# Substitutions in a nanobody directed at an Arthrobacter DUF1918 domain-containing protein

Target sequence: MPSASTSPCRTNAPARRVRHISSIHRGDYVEARSGDHVYYRGEVRDTAPGLATLWLNDEESGMHTAVSTEDFTIWRTQR

Starting nanobody (VHH) sequence: QVQLVESGGGLVQAGGSLRLSCAASGFTFSIFLSGWYRQAPGKQRELVAAISRKGGADYGDSVKGRFTISRGNAKNTVYLQMNSLSVEDTAVYYCARVVKIRLPGGVPLNYEYWGQGTQVTVSS

The two are predicted to dock like this:
């Protein structure tokens, strides 16, 4: 039987695909994916829906990053 | 070697106008988006305006209707026309360009390049 040390409770809900970036707001937490691979993940800092672009603070690099929704699929998630 | 050079900053009276310019050189990659950010003392850097390769533009809420971003035709230059300036517009203004670099295998990566900034000071 699994012990309490083998399966801590999940801290986040599953990521959900967002098809329209107009529904994304500053402070939302998102992933940018190409195929099944997550290329960027972090808090949204700005959006420009008319430009199919959002900006996030990428968690891995710590860098401010522009993300094109023409190149990536966007998934809303929890921290 | 990529260079972004901002110009046109300075001191202006409230209610006045300034036009910032950003000339880019040394790019061997496709620029897909150009923009202006600003940072006032004690504040985080914020997006002011952005323009796509095809000319569509978007603006931060505090500057809509007063600022206009535009692109020069063949000169790879981006402009920010700032009208009806107020003291709250005082900041260092940075030009930025976002490029796509496609690695082997076709995956696009995005990089932002930044200028060194130009000071805009609005006096009352």
């Amino acid at each position: 039987m699994p012990s309490a040390s083998t399966s801590p409770c999940r801290t986040n809900a599953p990521a959900r695909r967002v098809r329209h970036i107009s529904s994304i707001h500053r402070g939302d937490y998102v992933e940018a994916r190409s195929g099944d691979h997550v290329y960027y993940r972090g808090e949204v800092r700005d959006t420009a829906p008319g430009l199919a672009t959002l900006w996030l603070n990428d968690e891995e690099s710590g860098m401010h990053t522009a993300v094109s929704t023409e190149d990536f699929t966007i998934w809303r998630t929890q921290r | 070697q990529v260079q972004l050079v901002e110009s046109g900053g300075g001191l202006v009276q409230a209610g006045g106008s300034l036009r910032l310019s950003c000339a880019a050189s040394g790019f061997t990659f496709s620029i897909f988006l150009s923009g202006w950010y600003r940072q006032a003392p004690g504040k985080q850097r914020e997006l002011v305006a952005a323009i796509s390769r095809k000319g569509g533009a978007d603006y931060g809420d505090s500057v809509k209707g007063r600022f206009t971003i535009s692109r020069g035709n063949a000169k790879n230059t981006v402009y920010l026309q700032m009208n009806s300036l107020s003291v709250e517009d005082t900041a260092v203004y940075y030009c930025a360009r976002v490029v796509k670099i496609r690695l082997p295998g076709g995956v696009p990566l995005n990089y932002e390049y930044w200028g060194q900034g130009t000071q805009v000071t609005v006096s009352s």

The site on the DUF1918 protein comprised a strand surface, including Tyr39, Trp55, His64 and Ala66, and loops bearing Leu51, Asp71 and Phe72. The nanobody met it with its three complementarity-determining regions (CDRs) and part of its framework. Numbering is sequential along each chain and follows no antibody scheme.

All structures and effects described here are computed predictions, untested by experiment. Each variant was made from, and compared with, the best design so far, termed the incumbent.

## The CDRs around target Leu51, Ser68 and Asp71

The first variant changed phenylalanine 32 to tyrosine in CDR1 and alanine 57 to valine in CDR2. Phe32 had rested against target Ser68, while Ala57 had only grazed target Leu51. The calculation showed no clear preference, and the starting design was kept. Both new residues reproduced the old contacts, suggesting that the added hydroxyl and methyl groups found little to engage. Binder Glu112 gained packing against target His64 and a hydrogen bond to the Ala66 backbone, without evident benefit.

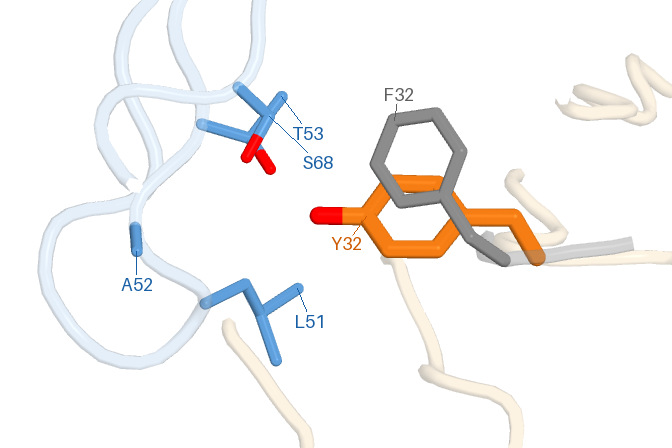
Phenylalanine 32 to tyrosine, with the old side chain in gray, the new one in orange and target Leu51, Ala52, Thr53 and Ser68 in blue. These views use one predicted model apiece and draw its polar contacts as dashes; the description keeps to bonds found in a majority of the models.

Alanine 57 to valine was next paired with lysine 100 to arginine in CDR3, where Lys100 had formed a salt bridge with target Asp71. This variant was disfavored by the calculation and could not be placed reliably on the target. Because Val57 had been tolerated before, suspicion fell on arginine, which keeps the charge but differs in reach and shape. That substitution was not examined alone, however.

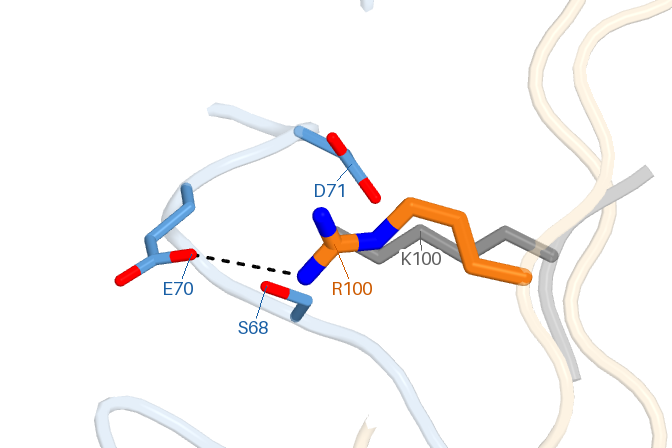
Lysine 100 to arginine, beside target Ser68, Glu70 and Asp71.

Another variant combined phenylalanine 32 to tyrosine with leucine 33 to lysine. In CDR1, Leu33 had nestled against target Leu51, Thr53 and Trp55. The calculation strongly disfavored the pair, and no dependable binding arrangement emerged. The cost of burying a charge in a largely nonpolar patch was a plausible cause, although a contribution from Tyr32 could not be excluded.

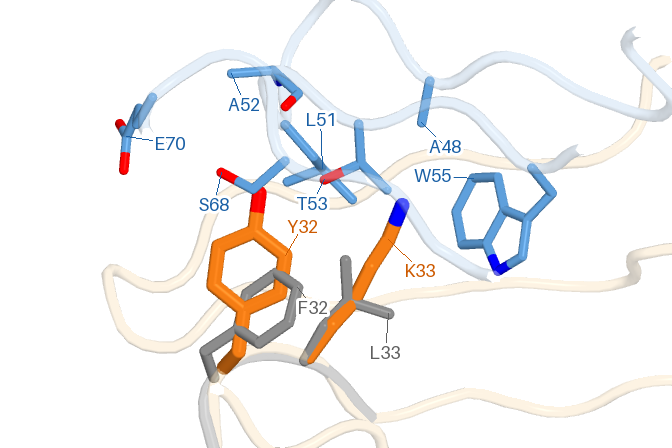
Leucine 33 to lysine and phenylalanine 32 to tyrosine, overlaid on the earlier design's pose near target Leu51, Thr53, Trp55 and Ser68.

In CDR2, glycine 56 to glutamate added a side chain at a position that had just brushed target Leu51. The substitution was favored by the calculation, and this variant became the incumbent. Glu56 made only marginal contact with target Gly50 and Leu51, so direct interactions did not explain the gain.

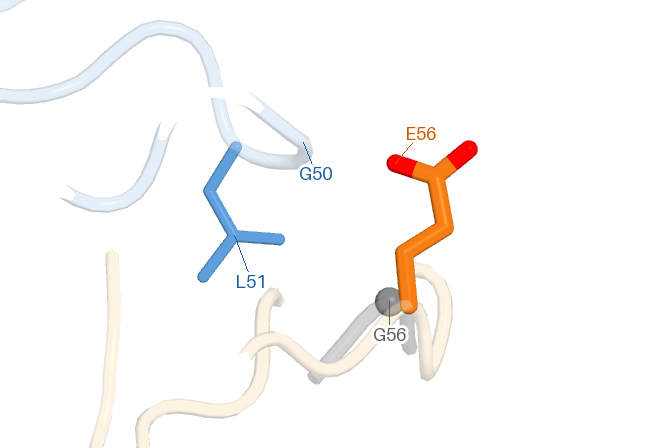
Glycine 56 to glutamate, next to target Gly50 and Leu51.

## CDR3 against target Trp55 and His64

Glutamate 112 to isoleucine replaced a CDR3 residue that had formed hydrogen bonds with target Trp55 and His64. The calculation disfavored it relative to the Glu56 incumbent. Ile112 lay against target Thr65, the backbone of binder Asn110 gained a hydrogen bond to that threonine, and binder Tyr37 gained packing against target Trp55. These additions apparently did not make up for the carboxylate, which can accept hydrogen bonds from ring NH groups as a hydrocarbon cannot.

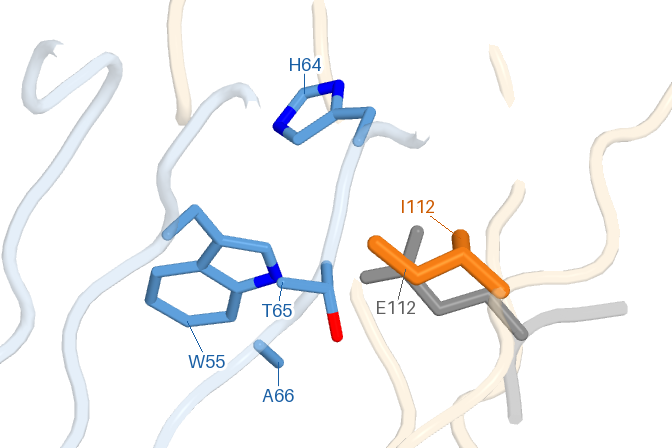
Glutamate 112 to isoleucine, with target Trp55, His64, Thr65 and Ala66.

Glutamate 112 to methionine exchanged the same hydrogen-bonding residue for a flexible, unbranched one. This too was disfavored. Met112 settled against target Trp55 and Ala66, while binder Tyr37 added packing with Trp55 and binder Lys100 formed a salt bridge with target Glu70. Methionine evidently fitted, which pointed to lost polar bonding more than to a shortage of room.

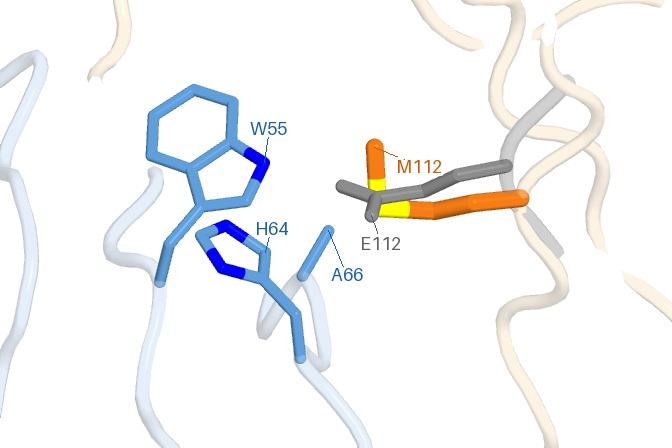
Glutamate 112 to methionine, with target Trp55, His64 and Ala66.

Glutamate 112 to leucine put a nonpolar side chain of similar size in place of the partner of target Trp55 and His64. The calculation favored the incumbent, and Glu112 stayed. Leu112 made only glancing contact with His64, seemingly offering little packing in return for the missing hydrogen bonds.

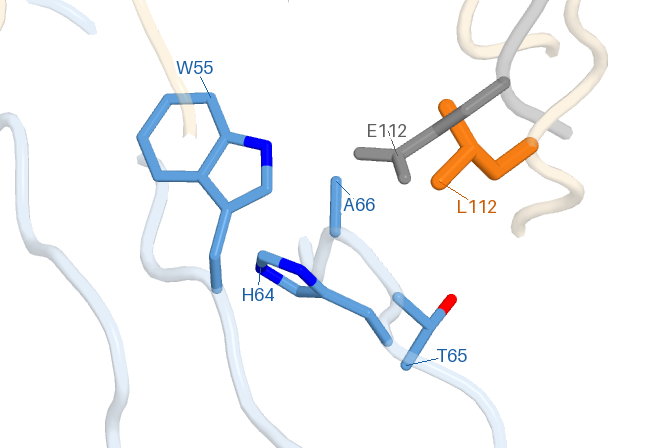
Glutamate 112 to leucine, with target Trp55, His64, Thr65 and Ala66.

## CDR2 and the target loop bearing Leu51

Aspartate 58 to isoleucine altered a CDR2 residue that lay against target Ala48 and Leu51 and, in the incumbent, hydrogen-bonded to the backbone of target Gly50. The variant was disfavored by the calculation. Ile58 kept the packing but lost that bond, and the hydrogen bonds from binder Asn110 to target Ala66 and from binder Glu112 to target Trp55 also disappeared. Binder Tyr37 and Ala50 gained contact with Trp55, and binder Lys100 paired with target Glu70, but the polar losses probably weighed more.

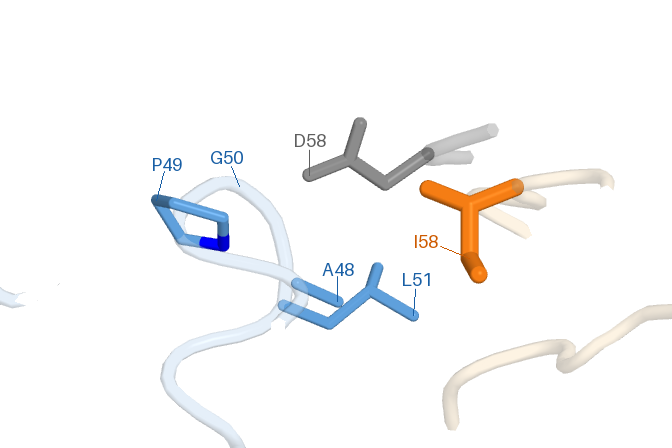
Aspartate 58 to isoleucine, facing target Ala48, Pro49, Gly50 and Leu51.

Isoleucine 51 to arginine changed a CDR2 residue that had scarcely reached target Leu51. It was strongly disfavored, and the position of the nanobody on the target became uncertain. So faint an original contact could hardly account for this. Isoleucine at this position usually faces the core of a nanobody, so a long, charged replacement may have disturbed the support for CDR2.

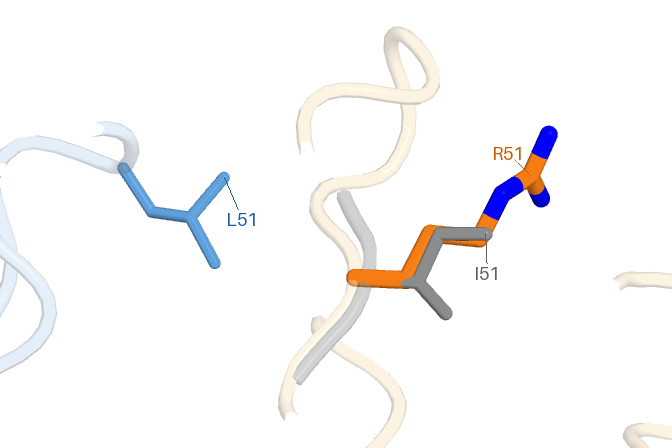
Binder isoleucine 51 to arginine, superimposed on the earlier design's pose beside target Leu51.

Alanine 57 to glycine and aspartate 58 to asparagine were then introduced together, affecting the light contact with target Leu51 and the neighboring bond to target Gly50. The calculation disfavored the combination. Gly57 had no persistent contact with the target, and Asn58 stayed against Ala48 and Leu51 without the backbone hydrogen bond. That loss echoed the Ile58 variant, but extra flexibility from glycine could also have been responsible.

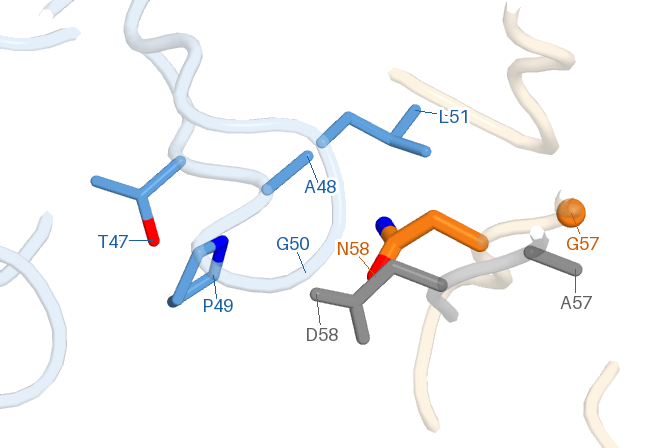
Aspartate 58 to asparagine and alanine 57 to glycine, along the target segment from Thr47 to Leu51.

Alanine 57 to threonine placed a small, branched, polar residue at the same fringe of target Leu51. It was neither favored nor disfavored, and alanine was retained. Thr57 still only skimmed the leucine, consistent with a peripheral position that had room for a somewhat larger side chain but little use for one.

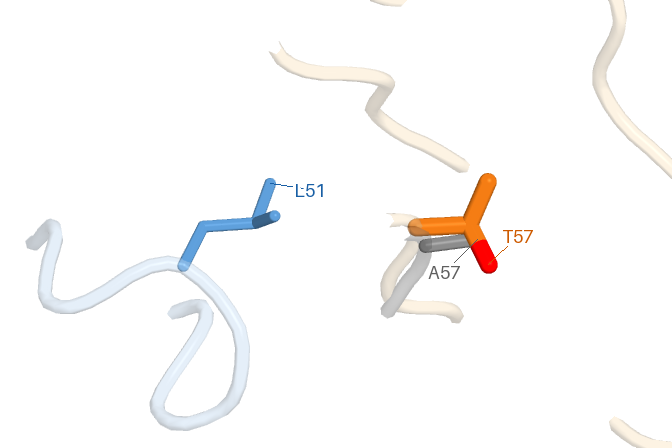
Alanine 57 to threonine, near target Leu51.

Serine 52 to glutamate in CDR2 was combined with asparagine 110 to serine in CDR3. Ser52 had made slight contact with target Leu51, and Asn110 had hydrogen-bonded to the backbone of target Ala66. The calculation favored this variant, and both substitutions joined Glu56 in the incumbent. Glu52 packed against Leu51, which binder Leu33 ceased to do, while Ser110 preserved the bond to Ala66. The methylene groups of glutamate may have covered the leucine better, or the compact serine may have suited the strand; the two effects were not separated.

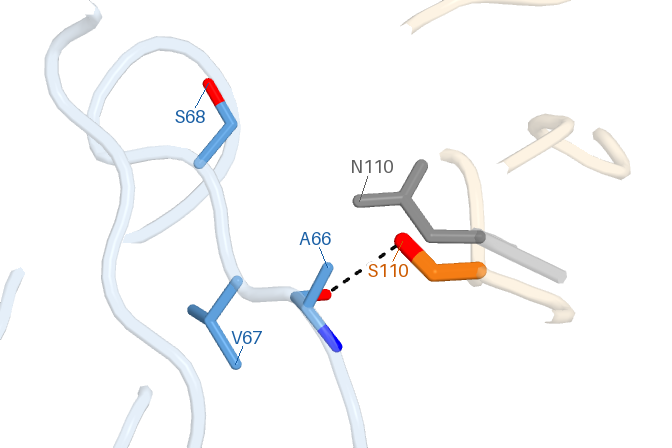
Asparagine 110 to serine, alongside target Ala66, Val67 and Ser68.

The next variant carried leucine 33 to phenylalanine and aspartate 58 to leucine. Leu33 by then rested on target Thr53 and Trp55, and Asp58 retained its contacts with target Ala48, Gly50 and Leu51. The pair was heavily disfavored by the calculation, which gave no trustworthy model of the complex. A rigid ring might have crowded Trp55, and a leucine side chain could not have bonded to Gly50, but neither substitution could be singled out.

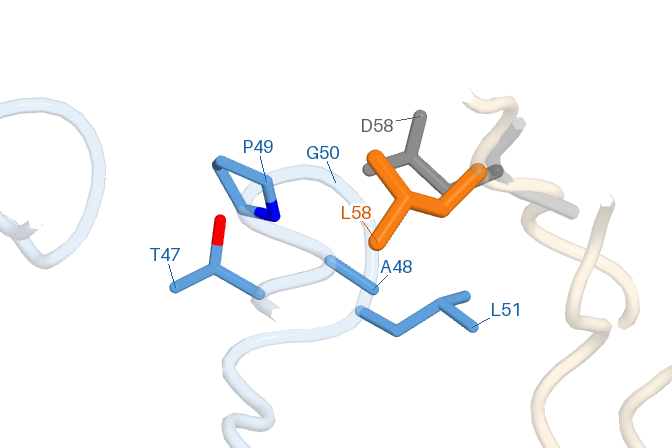
Aspartate 58 to leucine, overlaid on the earlier design's pose with target Thr47 through Leu51.

## CDR3 from target Tyr39 and Phe72 to His64

Valine 107 to tyrosine enlarged a CDR3 residue that sat against target Tyr39 and Phe72 in the incumbent. The calculation disfavored it by a wide margin. No contacts could be assigned with confidence, but the space beside these aromatic rings may have been too small for another.

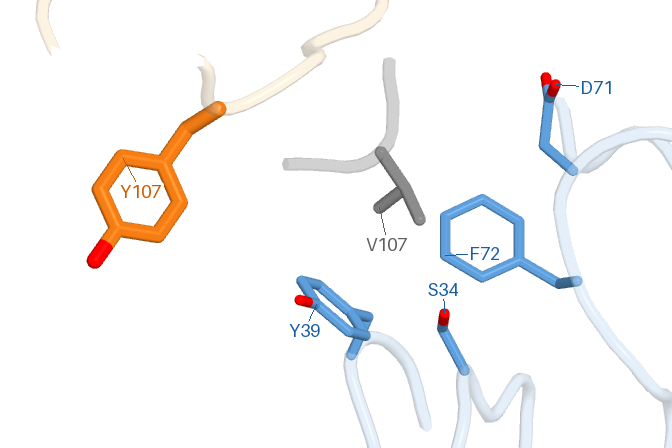
Valine 107 to tyrosine, placed on the earlier design's pose among target Ser34, Tyr39, Asp71 and Phe72.

Proline 108 to methionine altered the adjacent residue, which had leaned on target Asp71. The calculation was essentially indifferent, so Pro108 remained. Met108 made the same contact, suggesting that the proline ring was not essential here and that a longer side chain found nothing more to reach.

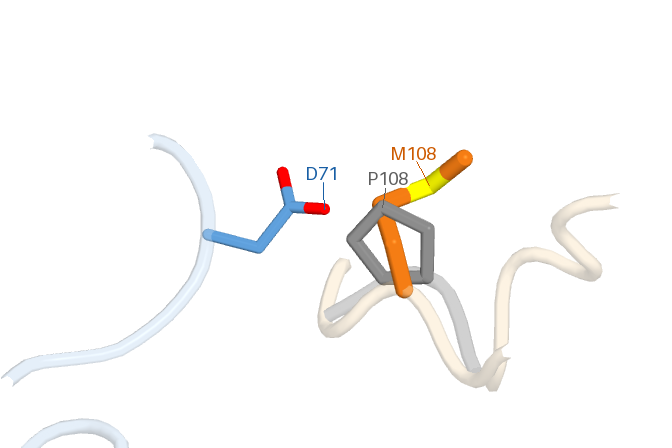
Proline 108 to methionine, beside target Asp71.

Valine 107 to proline put a small cyclic residue at the contact with target Tyr39 and Phe72. This variant was favored by the calculation and replaced the incumbent. Pro107 kept both aromatic partners and also met target Ser34. Elsewhere, binder Ser110 gained packing against target Ala66, and binder Glu112 lost its hydrogen bond to target Trp55. Proline probably filled the space without the bulk of tyrosine, and its restricted backbone may have steadied the loop.

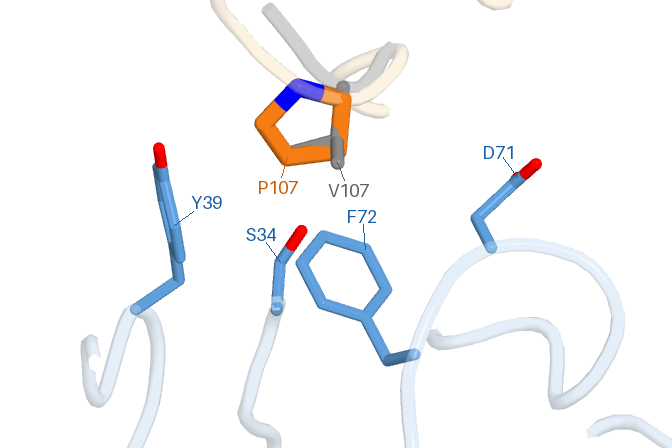
Valine 107 to proline, among target Ser34, Tyr39, Asp71 and Phe72.

Glutamate 112 to serine shortened a residue that, in the Pro107 incumbent, lay against target His64 and Thr65 and hydrogen-bonded to His64 and the Ala66 backbone. The calculation disfavored the substitution. Ser112 hardly reached His64, and binder Ser110 lost its packing against Ala66. Together with the nonpolar replacements, this implied that the position needed length as well as hydrogen-bonding ability.

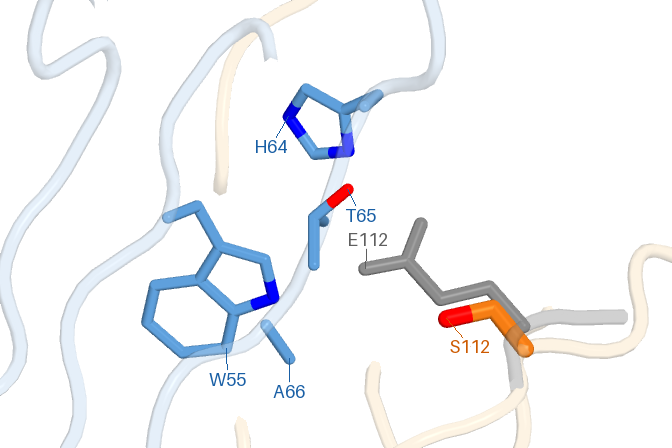
Glutamate 112 to serine, with target Trp55, His64, Thr65 and Ala66.

## The interface as a whole

Sequence of the best design: QVQLVESGGGLVQAGGSLRLSCAASGFTFSIFLSGWYRQAPGKQRELVAAIERKGEADYGDSVKGRFTISRGNAKNTVYLQMNSLSVEDTAVYYCARVVKIRLPGGPPLSYEYWGQGTQVTVSS

This design carried serine 52 to glutamate, glycine 56 to glutamate, valine 107 to proline and asparagine 110 to serine. It was strongly favored over the starting nanobody by the calculation, and its interface was predicted with confidence.

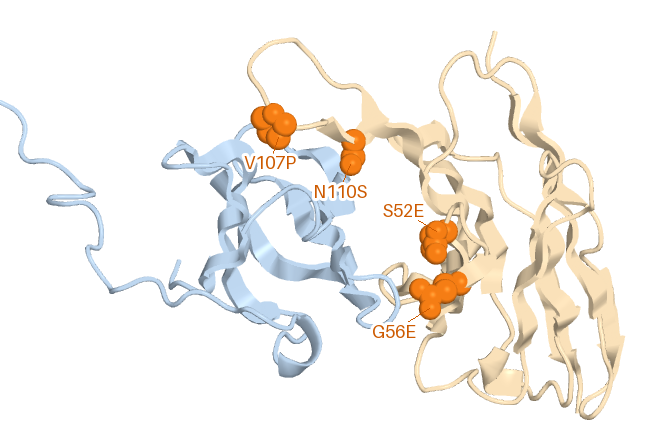
The whole final complex, with the target in pale blue, the binder in pale orange and side chains that differ from the start as orange spheres.

The modelled interface centered on target Trp55 and His64. From the nanobody framework, Tyr37 hydrogen-bonded to Trp55 and joined Trp114 against His64, Leu47 covered target Asp46 and Trp55, and Gln44 bonded to target Arg45. These positions were not varied, nor were binder Val98 and Leu109, which rested on target Ala66 and Tyr39, respectively.

Among the polar contacts, the predictions favored glutamate at binder position 112, long enough to bond with target His64, although its bond to Trp55 appeared dispensable. They also favored keeping Asp58 against the target Gly50 backbone. Beside target Tyr39 and Phe72, they preferred a compact nonpolar residue at position 107, with proline ahead of valine. Glu56 was favored for reasons the contacts left unclear, and Glu52 and Ser110 were favored as a pair. Support for Leu33 on target Trp55 and Lys100 opposite target Asp71 came only from combined substitutions, while binder positions 32, 57 and 108 tolerated some change without gain.

The predictions argued against nonpolar or short side chains at binder position 112, giving up the aspartate at 58, a large aromatic ring at 107, arginine at 51 and, less certainly, charge or added bulk at 33. Overall, they favored a binder that covered the target's aromatic residues with closely fitting side chains while keeping its hydrogen bonds to His64 and the exposed backbone.